The target was an RNA-binding protein from Eubacteriales, possibly just one domain of it. Its site consisted of a patch of strands and neighboring loops, where hydrophobic side chains lay among several arginines.

Target sequence: MAKIIDLKILPEYFSPVEKGVKKFEIRYNDRDYAVGDMLILREYDGECYTGRRVAVKITYIFNGGTYGVSDGYVILSIEKIKRRDRNVKKNN

The binder was a nanobody, with three variable loops (CDR1, CDR2 and CDR3) on a supporting framework.

Starting sequence: QVQLQESGGGLVQAGGSLRLSCAASGSIVSLYLTTWYRQAPGKQREWVATMTYSGDIDYASSVEGRFTLSRDNAKNTVYLQMNSLKPEDTAVYYCNLYDVYDDYWGQGTQVTVSS

Residues are numbered sequentially along each chain, not by an antibody scheme. Every structure and effect described here was computed by prediction, and none was measured. Each variant was compared with the parent sequence, meaning the best design up to that point.

## Variant 1: D103W

Here's the takeaway for D103W: predicted binding deteriorated sharply. Asp103, in the binder's CDR3, had formed salt bridges with target Arg53 and Arg83. Tryptophan is bulky and uncharged, so it could replace neither, and the variant could not be placed reliably on the target.

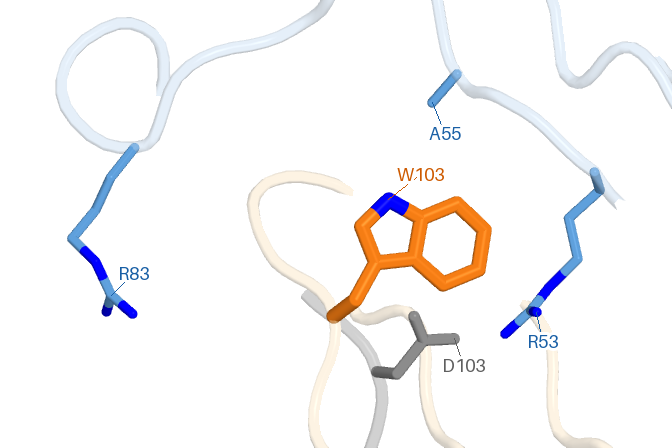
D103W near target Arg53, Ala55 and Arg83, with the old side chain in gray, the new one in orange and target residues in blue. Only one of the repeated predictions is pictured each time, with dashes for its possible hydrogen bonds; the text goes by what most predictions agree on, which may be fewer bonds.

## Variant 2: D103Y

It seemed that D103Y, when placed in the parent sequence, was very unfavorable to predicted binding. Tyrosine can hydrogen bond, but it lacks the charge that had paired with the target's two arginines. The binder's position was again uncertain.

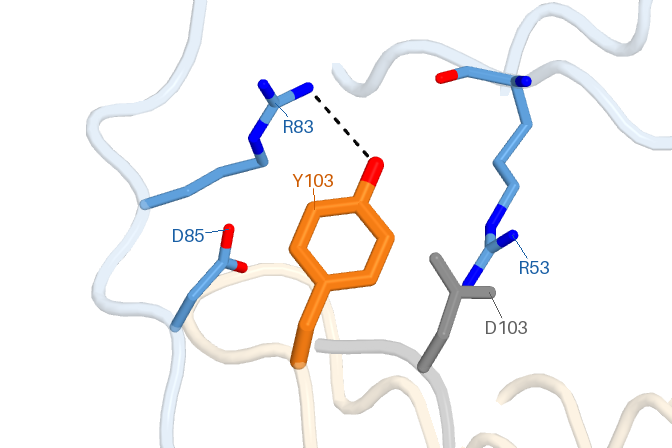
D103Y near target Arg53, Arg83 and Asp85.

## Variant 3: T50R, D102L, D103R

After T50R, D102L and D103R, the binder was predicted to bind far more loosely. Its CDR2 residue Thr50 had rested against target Arg42, while Asp102 and Asp103 had both paired with target Arg83. No dependable complex emerged. Removing two acids and adding two arginines plausibly created repulsion, though the individual effects could not be separated.

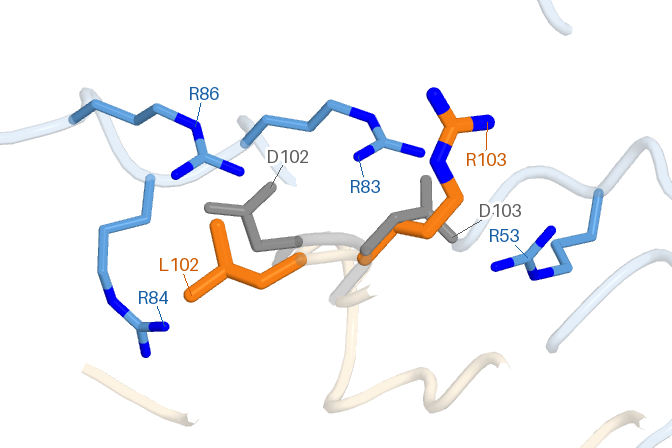
D103R and D102L, laid onto the parent's pose, near target Arg53, Arg83, Arg84 and Arg86.

## Variant 4: D58Y

Summary for D58Y: a large predicted setback. Asp58, in the binder's CDR2, had made a salt bridge with target Arg42 and packed against target Tyr49. A ring might have preserved some packing, but not the charge pair, and the model settled on no clear arrangement.

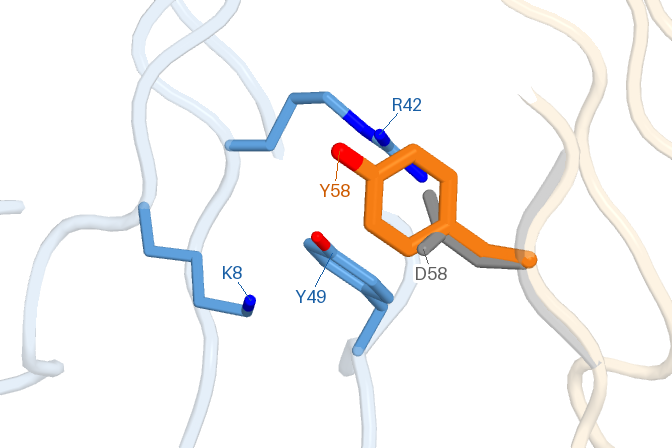
D58Y, laid onto the parent's pose, near target Lys8, Arg42 and Tyr49.

## Variant 5: Y53K

Here's the takeaway for Y53K: predicted binding held roughly steady. Neither tyrosine nor lysine at this CDR2 position touched the target consistently, which probably explained the tolerance. A hydrogen bond from binder Tyr104 to target Arg84 disappeared at little apparent cost. The parent sequence was kept.

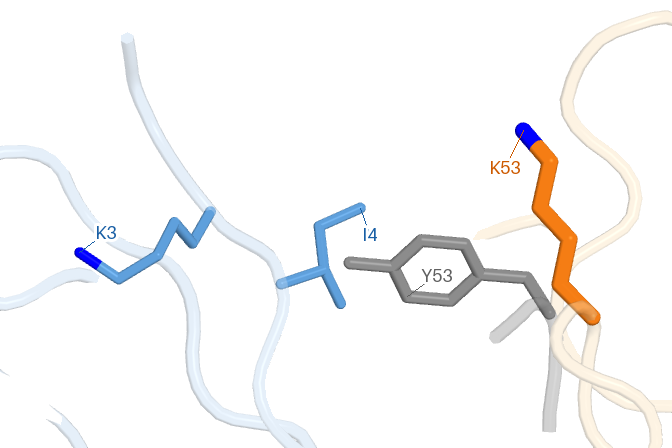
Y53K near target Lys3 and Ile4.

## Variant 6: T50L, Y101F, Y104R

Together, T50L, Y101F and Y104R seemed strongly unfavorable to predicted binding. Binder Thr50 had contacted target Arg42. In CDR3, Tyr101 had packed against target Ile81 and Arg84, bonding backbone to backbone with the latter, and Tyr104 had also hydrogen bonded to Arg84. A new arginine there may have been repelled, but without a trustworthy structure the cause remained open.

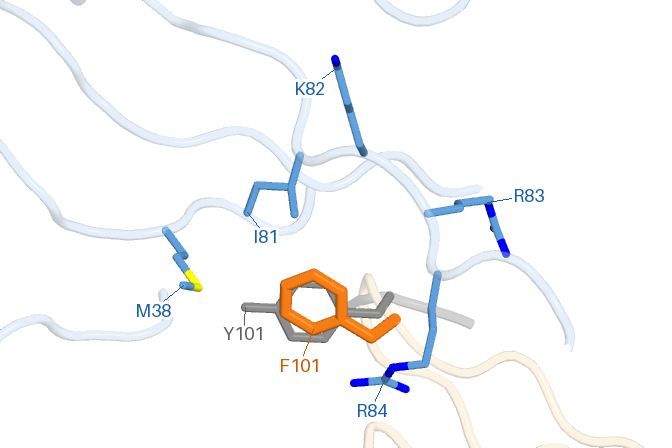
Y101F, laid onto the parent's pose, near target Met38, Ile81, Arg83 and Arg84.

## Variant 7: D58N, N96I, D102E

After D58N, N96I and D102E, the binder was expected to bind more loosely, and its placement was unclear. D102E kept the charge that had paired with target Arg83. However, D58N neutralized the partner of target Arg42, and N96I removed the CDR3 amide that had hydrogen bonded to target Arg53. Either loss could have contributed.

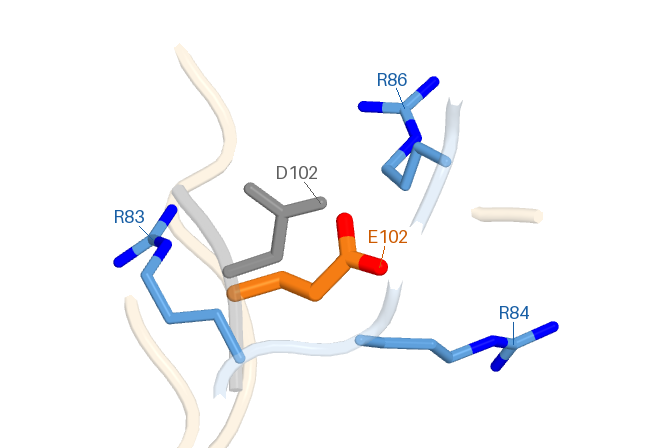
D102E near target Arg83, Arg84 and Arg86.

## Variant 8: Y53S, D58G, Y101V

Summary for Y53S, D58G and Y101V: a severe computed setback. Binder Tyr53 had no regular partner, but glycine removed the acid facing target Arg42, and valine replaced the ring lying against target Ile81 and Arg84. The complex was poorly defined, and no single substitution could be blamed.

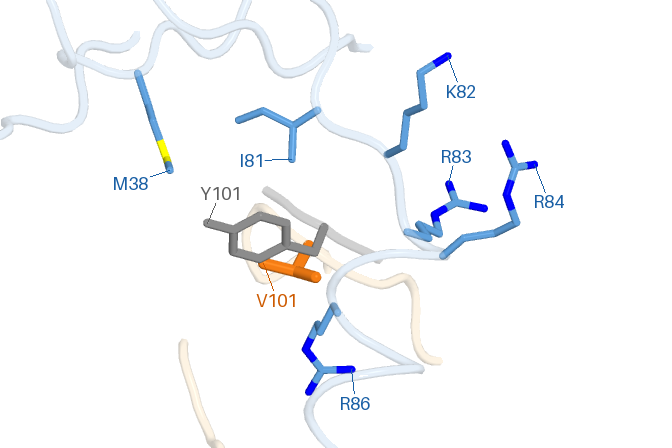
Y101V near target Met38, Ile81, Arg83 and Arg84.

## Variant 9: L31I, T50E, D102P

Here's the takeaway for L31I, T50E and D102P: modelled binding deteriorated greatly. Leu31, in the binder's CDR1, had made no lasting contact. Glutamate at position 50 might have complemented target Arg42, but proline at 102 gave up a salt bridge with target Arg83 and restricted the backbone. No reliable structure showed which mattered.

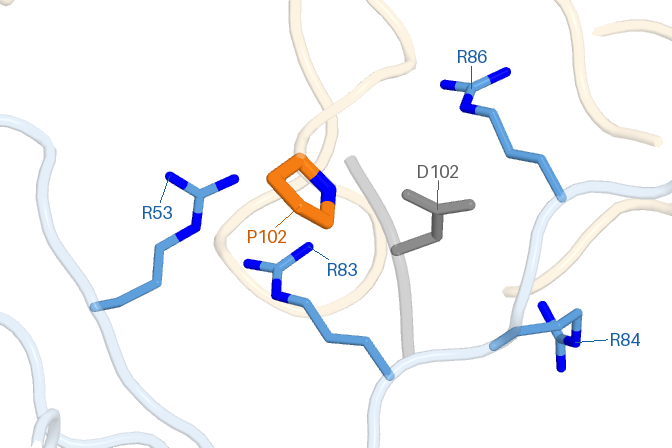
D102P, laid onto the parent's pose, near target Arg53, Arg83, Arg84 and Arg86.

## Variant 10: V100K

It seemed that V100K was highly unfavorable to predicted binding. Val100, in the binder's CDR3, had nestled against target Ile40, Ala55 and Ile81. Burying a charge among such nonpolar residues is costly, which may be why no convincing binding mode was found.

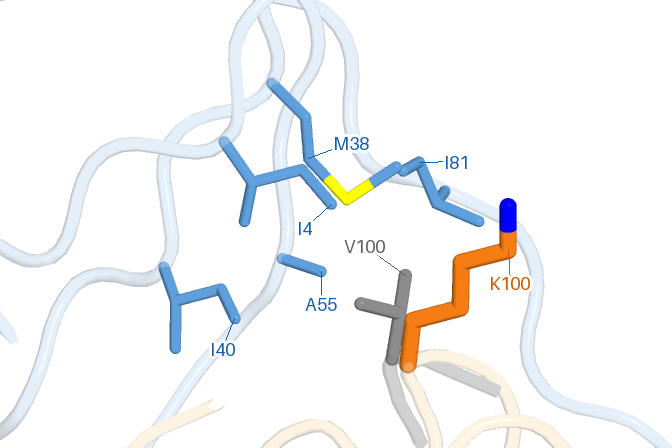
V100K near target Ile4, Met38, Ile40, Ala55 and Ile81.

## Variant 11: D103L

After D103L, the binder was predicted to bind much more loosely, with no well-defined position. Leucine is close to aspartate in shape but cannot form salt bridges with target Arg53 and Arg83. This suggested that lost charge, more than added bulk, had troubled the aromatic replacements too.

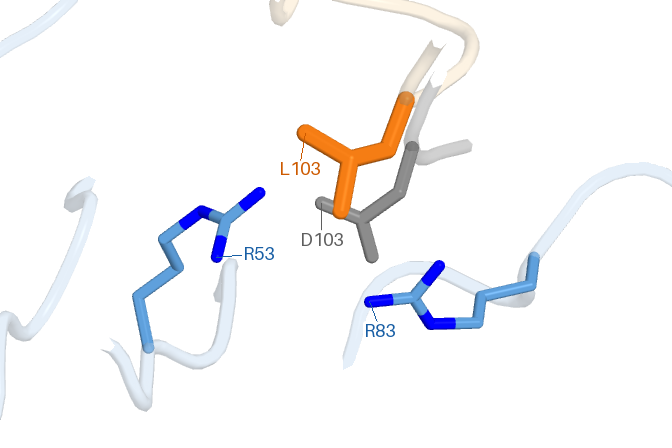
D103L, laid onto the parent's pose, near target Arg53 and Arg83.

## Variant 12: L33H, T50R, V100R

Summary for L33H, T50R and V100R: a major predicted setback. Binder Leu33, in CDR1, had only grazed target Ile40 and Arg53. The new arginines replaced one residue beside target Arg42 and another on the hydrophobic patch. Both were plausible liabilities, although the uncertain structure could confirm neither.

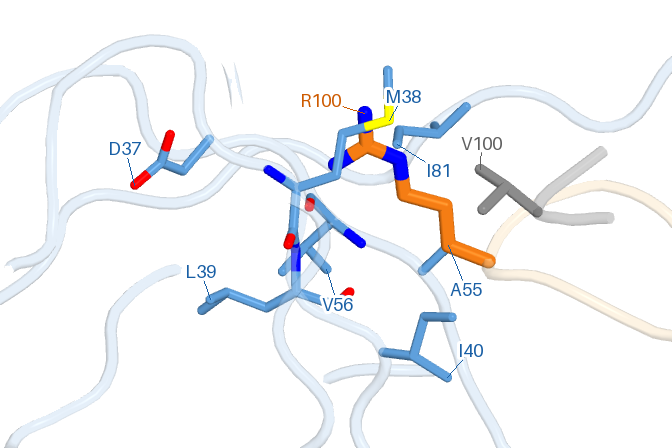
V100R, laid onto the parent's pose, near target Met38, Ile40, Ala55 and Ile81.

## Variant 13: V100P

Here's the takeaway for V100P: predicted binding improved. Where valine had touched target Ile40, Ala55 and Ile81, proline packed against Ile4 and Met38 and made a backbone hydrogen bond to Arg83. Binder Tyr98 and Asp99 gained contacts with target Arg83, and binder Tyr101 reached Met38.

The binder lost the Asp103 salt bridge to target Arg83, and the Asp99 and Tyr104 links to target Arg84. Proline's nonpolar, rigid ring may have compensated by holding CDR3 in a suitable shape. This variant became the parent sequence.

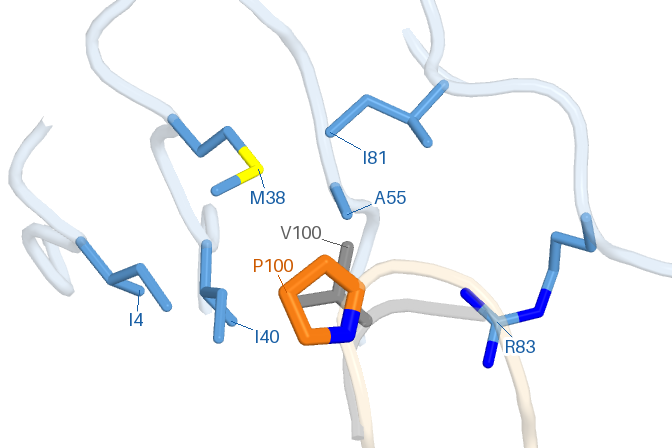
V100P near target Ile4, Met38, Ile40, Ala55, Ile81 and Arg83.

## Variant 14: Y32I, T35D, D102E

In the new parent sequence, Y32I, T35D and D102E seemed unfavorable to predicted binding. In the binder's CDR1, Tyr32 had packed against target Ile4 and Ile40 and hydrogen bonded to the Ile4 backbone; isoleucine kept none of this. Asp35 formed salt bridges with target Arg42 and Arg53, where threonine had merely brushed Arg53. Glu102 retained aspartate's pairing, by then with target Arg84, and added Arg86.

Meanwhile, binder Asp58 lost its salt bridge with target Arg42. The added charge pairs apparently did not make up for the losses.

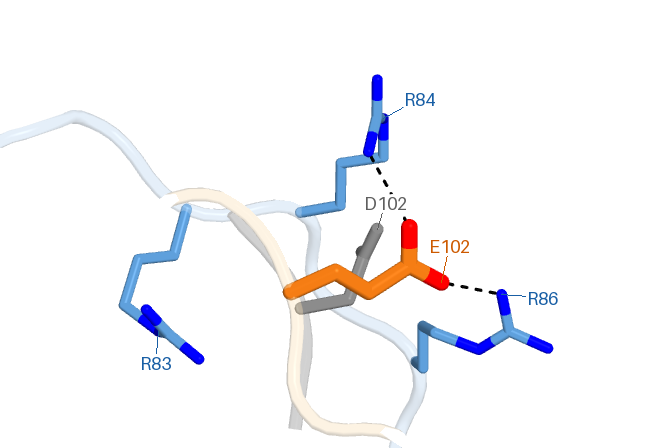
D102E near target Arg83, Arg84 and Arg86.

## Variant 15: L33Y

After L33Y, the binder was expected to bind far more loosely. In this parent, Leu33 had packed against target Ile40 and Arg42. Tyrosine kept the Ile40 contact and hydrogen bonded to Arg42, while binder Tyr53 gained contact with target Ile4. These modest changes did not explain so large a drop.

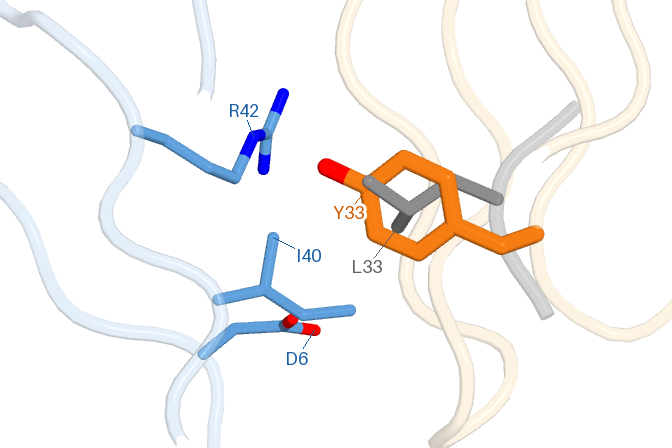
L33Y near target Asp6, Ile40 and Arg42.

## Variant 16: D102P

Summary for D102P: a substantial predicted setback. Binder Asp102 had made a salt bridge with target Arg84 and a backbone hydrogen bond to Arg83. Proline, which lacks both a charge and a backbone NH, only skimmed Arg83. The binder shifted, gaining some packing but losing contacts that included Tyr37 with target Arg53 and Tyr98 with target Ile40.

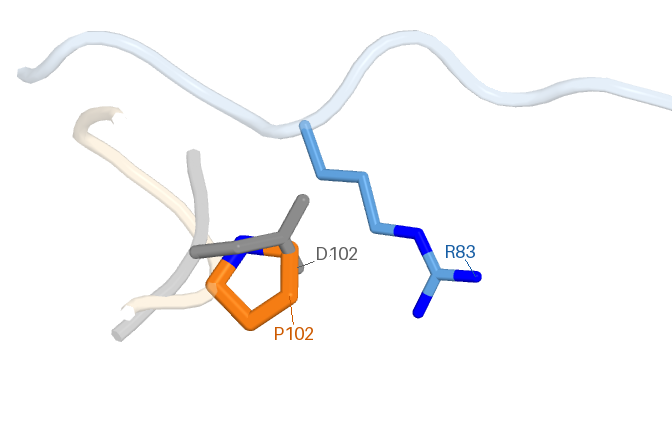
D102P near target Arg83, with the old binder laid onto the new pose.

## Variant 17: I28D, L33Y, D99N

Here's the takeaway for I28D, L33Y and D99N: computed binding improved. CDR1 position 28 stayed clear of the target, and Asn99 kept aspartate's backbone hydrogen bond to target Arg83. Tyr33 retained leucine's contact with target Ile40 but now packed against and hydrogen bonded to target Asp6, leaving Arg42. Binder Tyr53 took over from Tyr32 in packing against target Ile4.

Since L33Y alone had fared badly, the gain evidently needed one or both companion substitutions, although their own contacts did not show why. All three passed into the parent sequence.

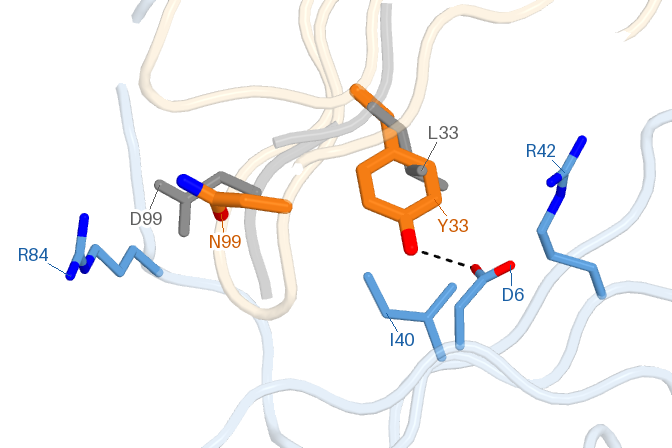
L33Y and D99N near target Asp6, Ile40, Arg42 and Arg84.

## Variant 18: T52I

It seemed that T52I was favorable to predicted binding. Thr52, in the binder's CDR2, had scarcely reached target Asp6 and Arg42, whereas isoleucine packed against Asp6. Binder Tyr33 added contact with target Arg42, and Pro100 with target Ile40 and Ile81. Closer packing probably outweighed the contacts that binder residues 98 to 100 lost with target Arg83. The substitution was carried forward.

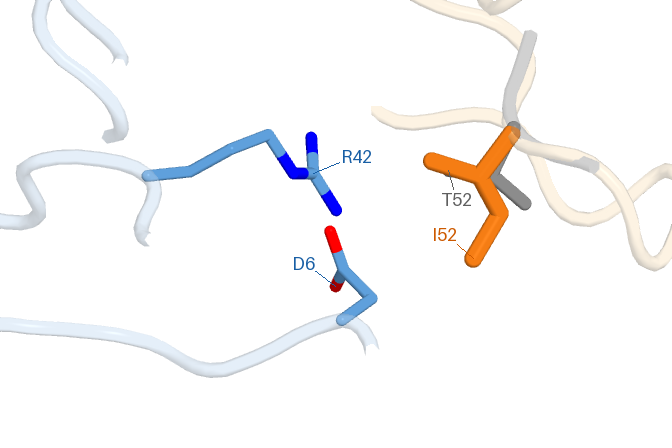
T52I near target Asp6 and Arg42.

## Variant 19: I52H

After I52H, the binder was predicted to bind much more loosely. Histidine exchanged isoleucine's packing for hydrogen bonds to target Asp6 and Arg42. Binder Tyr33, Trp47 and Pro100 lost packing against target Arg42, Thr50 and Ile81, respectively. Fit apparently mattered more here than polar bonds, and isoleucine was retained.

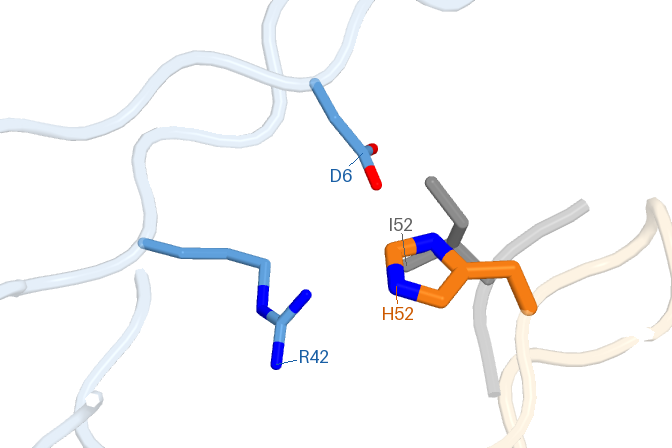
I52H near target Asp6 and Arg42.

## The resulting design

The best design was variant 18, carrying I28D, L33Y, T52I, D99N and V100P. It was predicted to bind far better than the starting sequence, with a confidently modelled interface.

Final sequence: QVQLQESGGGLVQAGGSLRLSCAASGSDVSLYYTTWYRQAPGKQREWVATMIYSGDIDYASSVEGRFTLSRDNAKNTVYLQMNSLKPEDTAVYYCNLYNPYDDYWGQGTQVTVSS

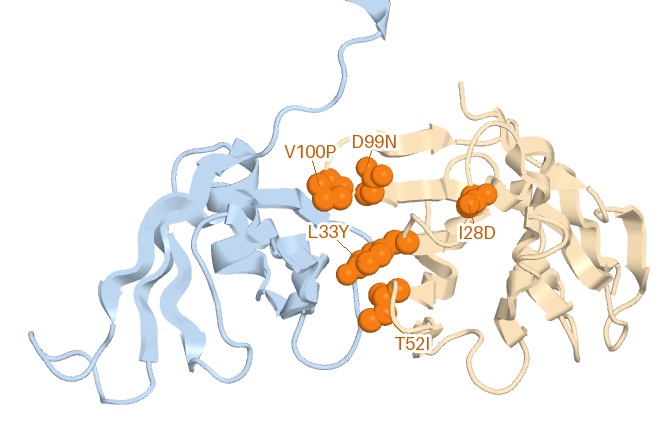
The final complex, with the target in pale blue, the binder in pale orange and side chains that differ from the start as orange spheres.

## What the predictions favored

The predictions favored binder acids facing the target's arginines: Asp103 with Arg53 and Arg83, and Asp58 with Arg42. Asp102 was also worth keeping, although it made no steady contact in the final model.

The hydrophobic patch of target Ile4, Met38, Ile40, Ala55 and Ile81 suited a compact nonpolar residue, binder Pro100, with the rings of Tyr98 and Tyr101 alongside. Near target Asp6, binder position 52 did best with isoleucine, while Tyr33 was favored only in combination with other substitutions. Binder Asn96 hydrogen bonded to target Arg53, and framework residues Tyr37 and Trp47 held the target loop from Tyr49 to Gly51.

The predictions argued against removing the acids at binder positions 58 and 103, placing a positive charge at 100 or proline at 102, and trading close packing at 52 for extra hydrogen bonds.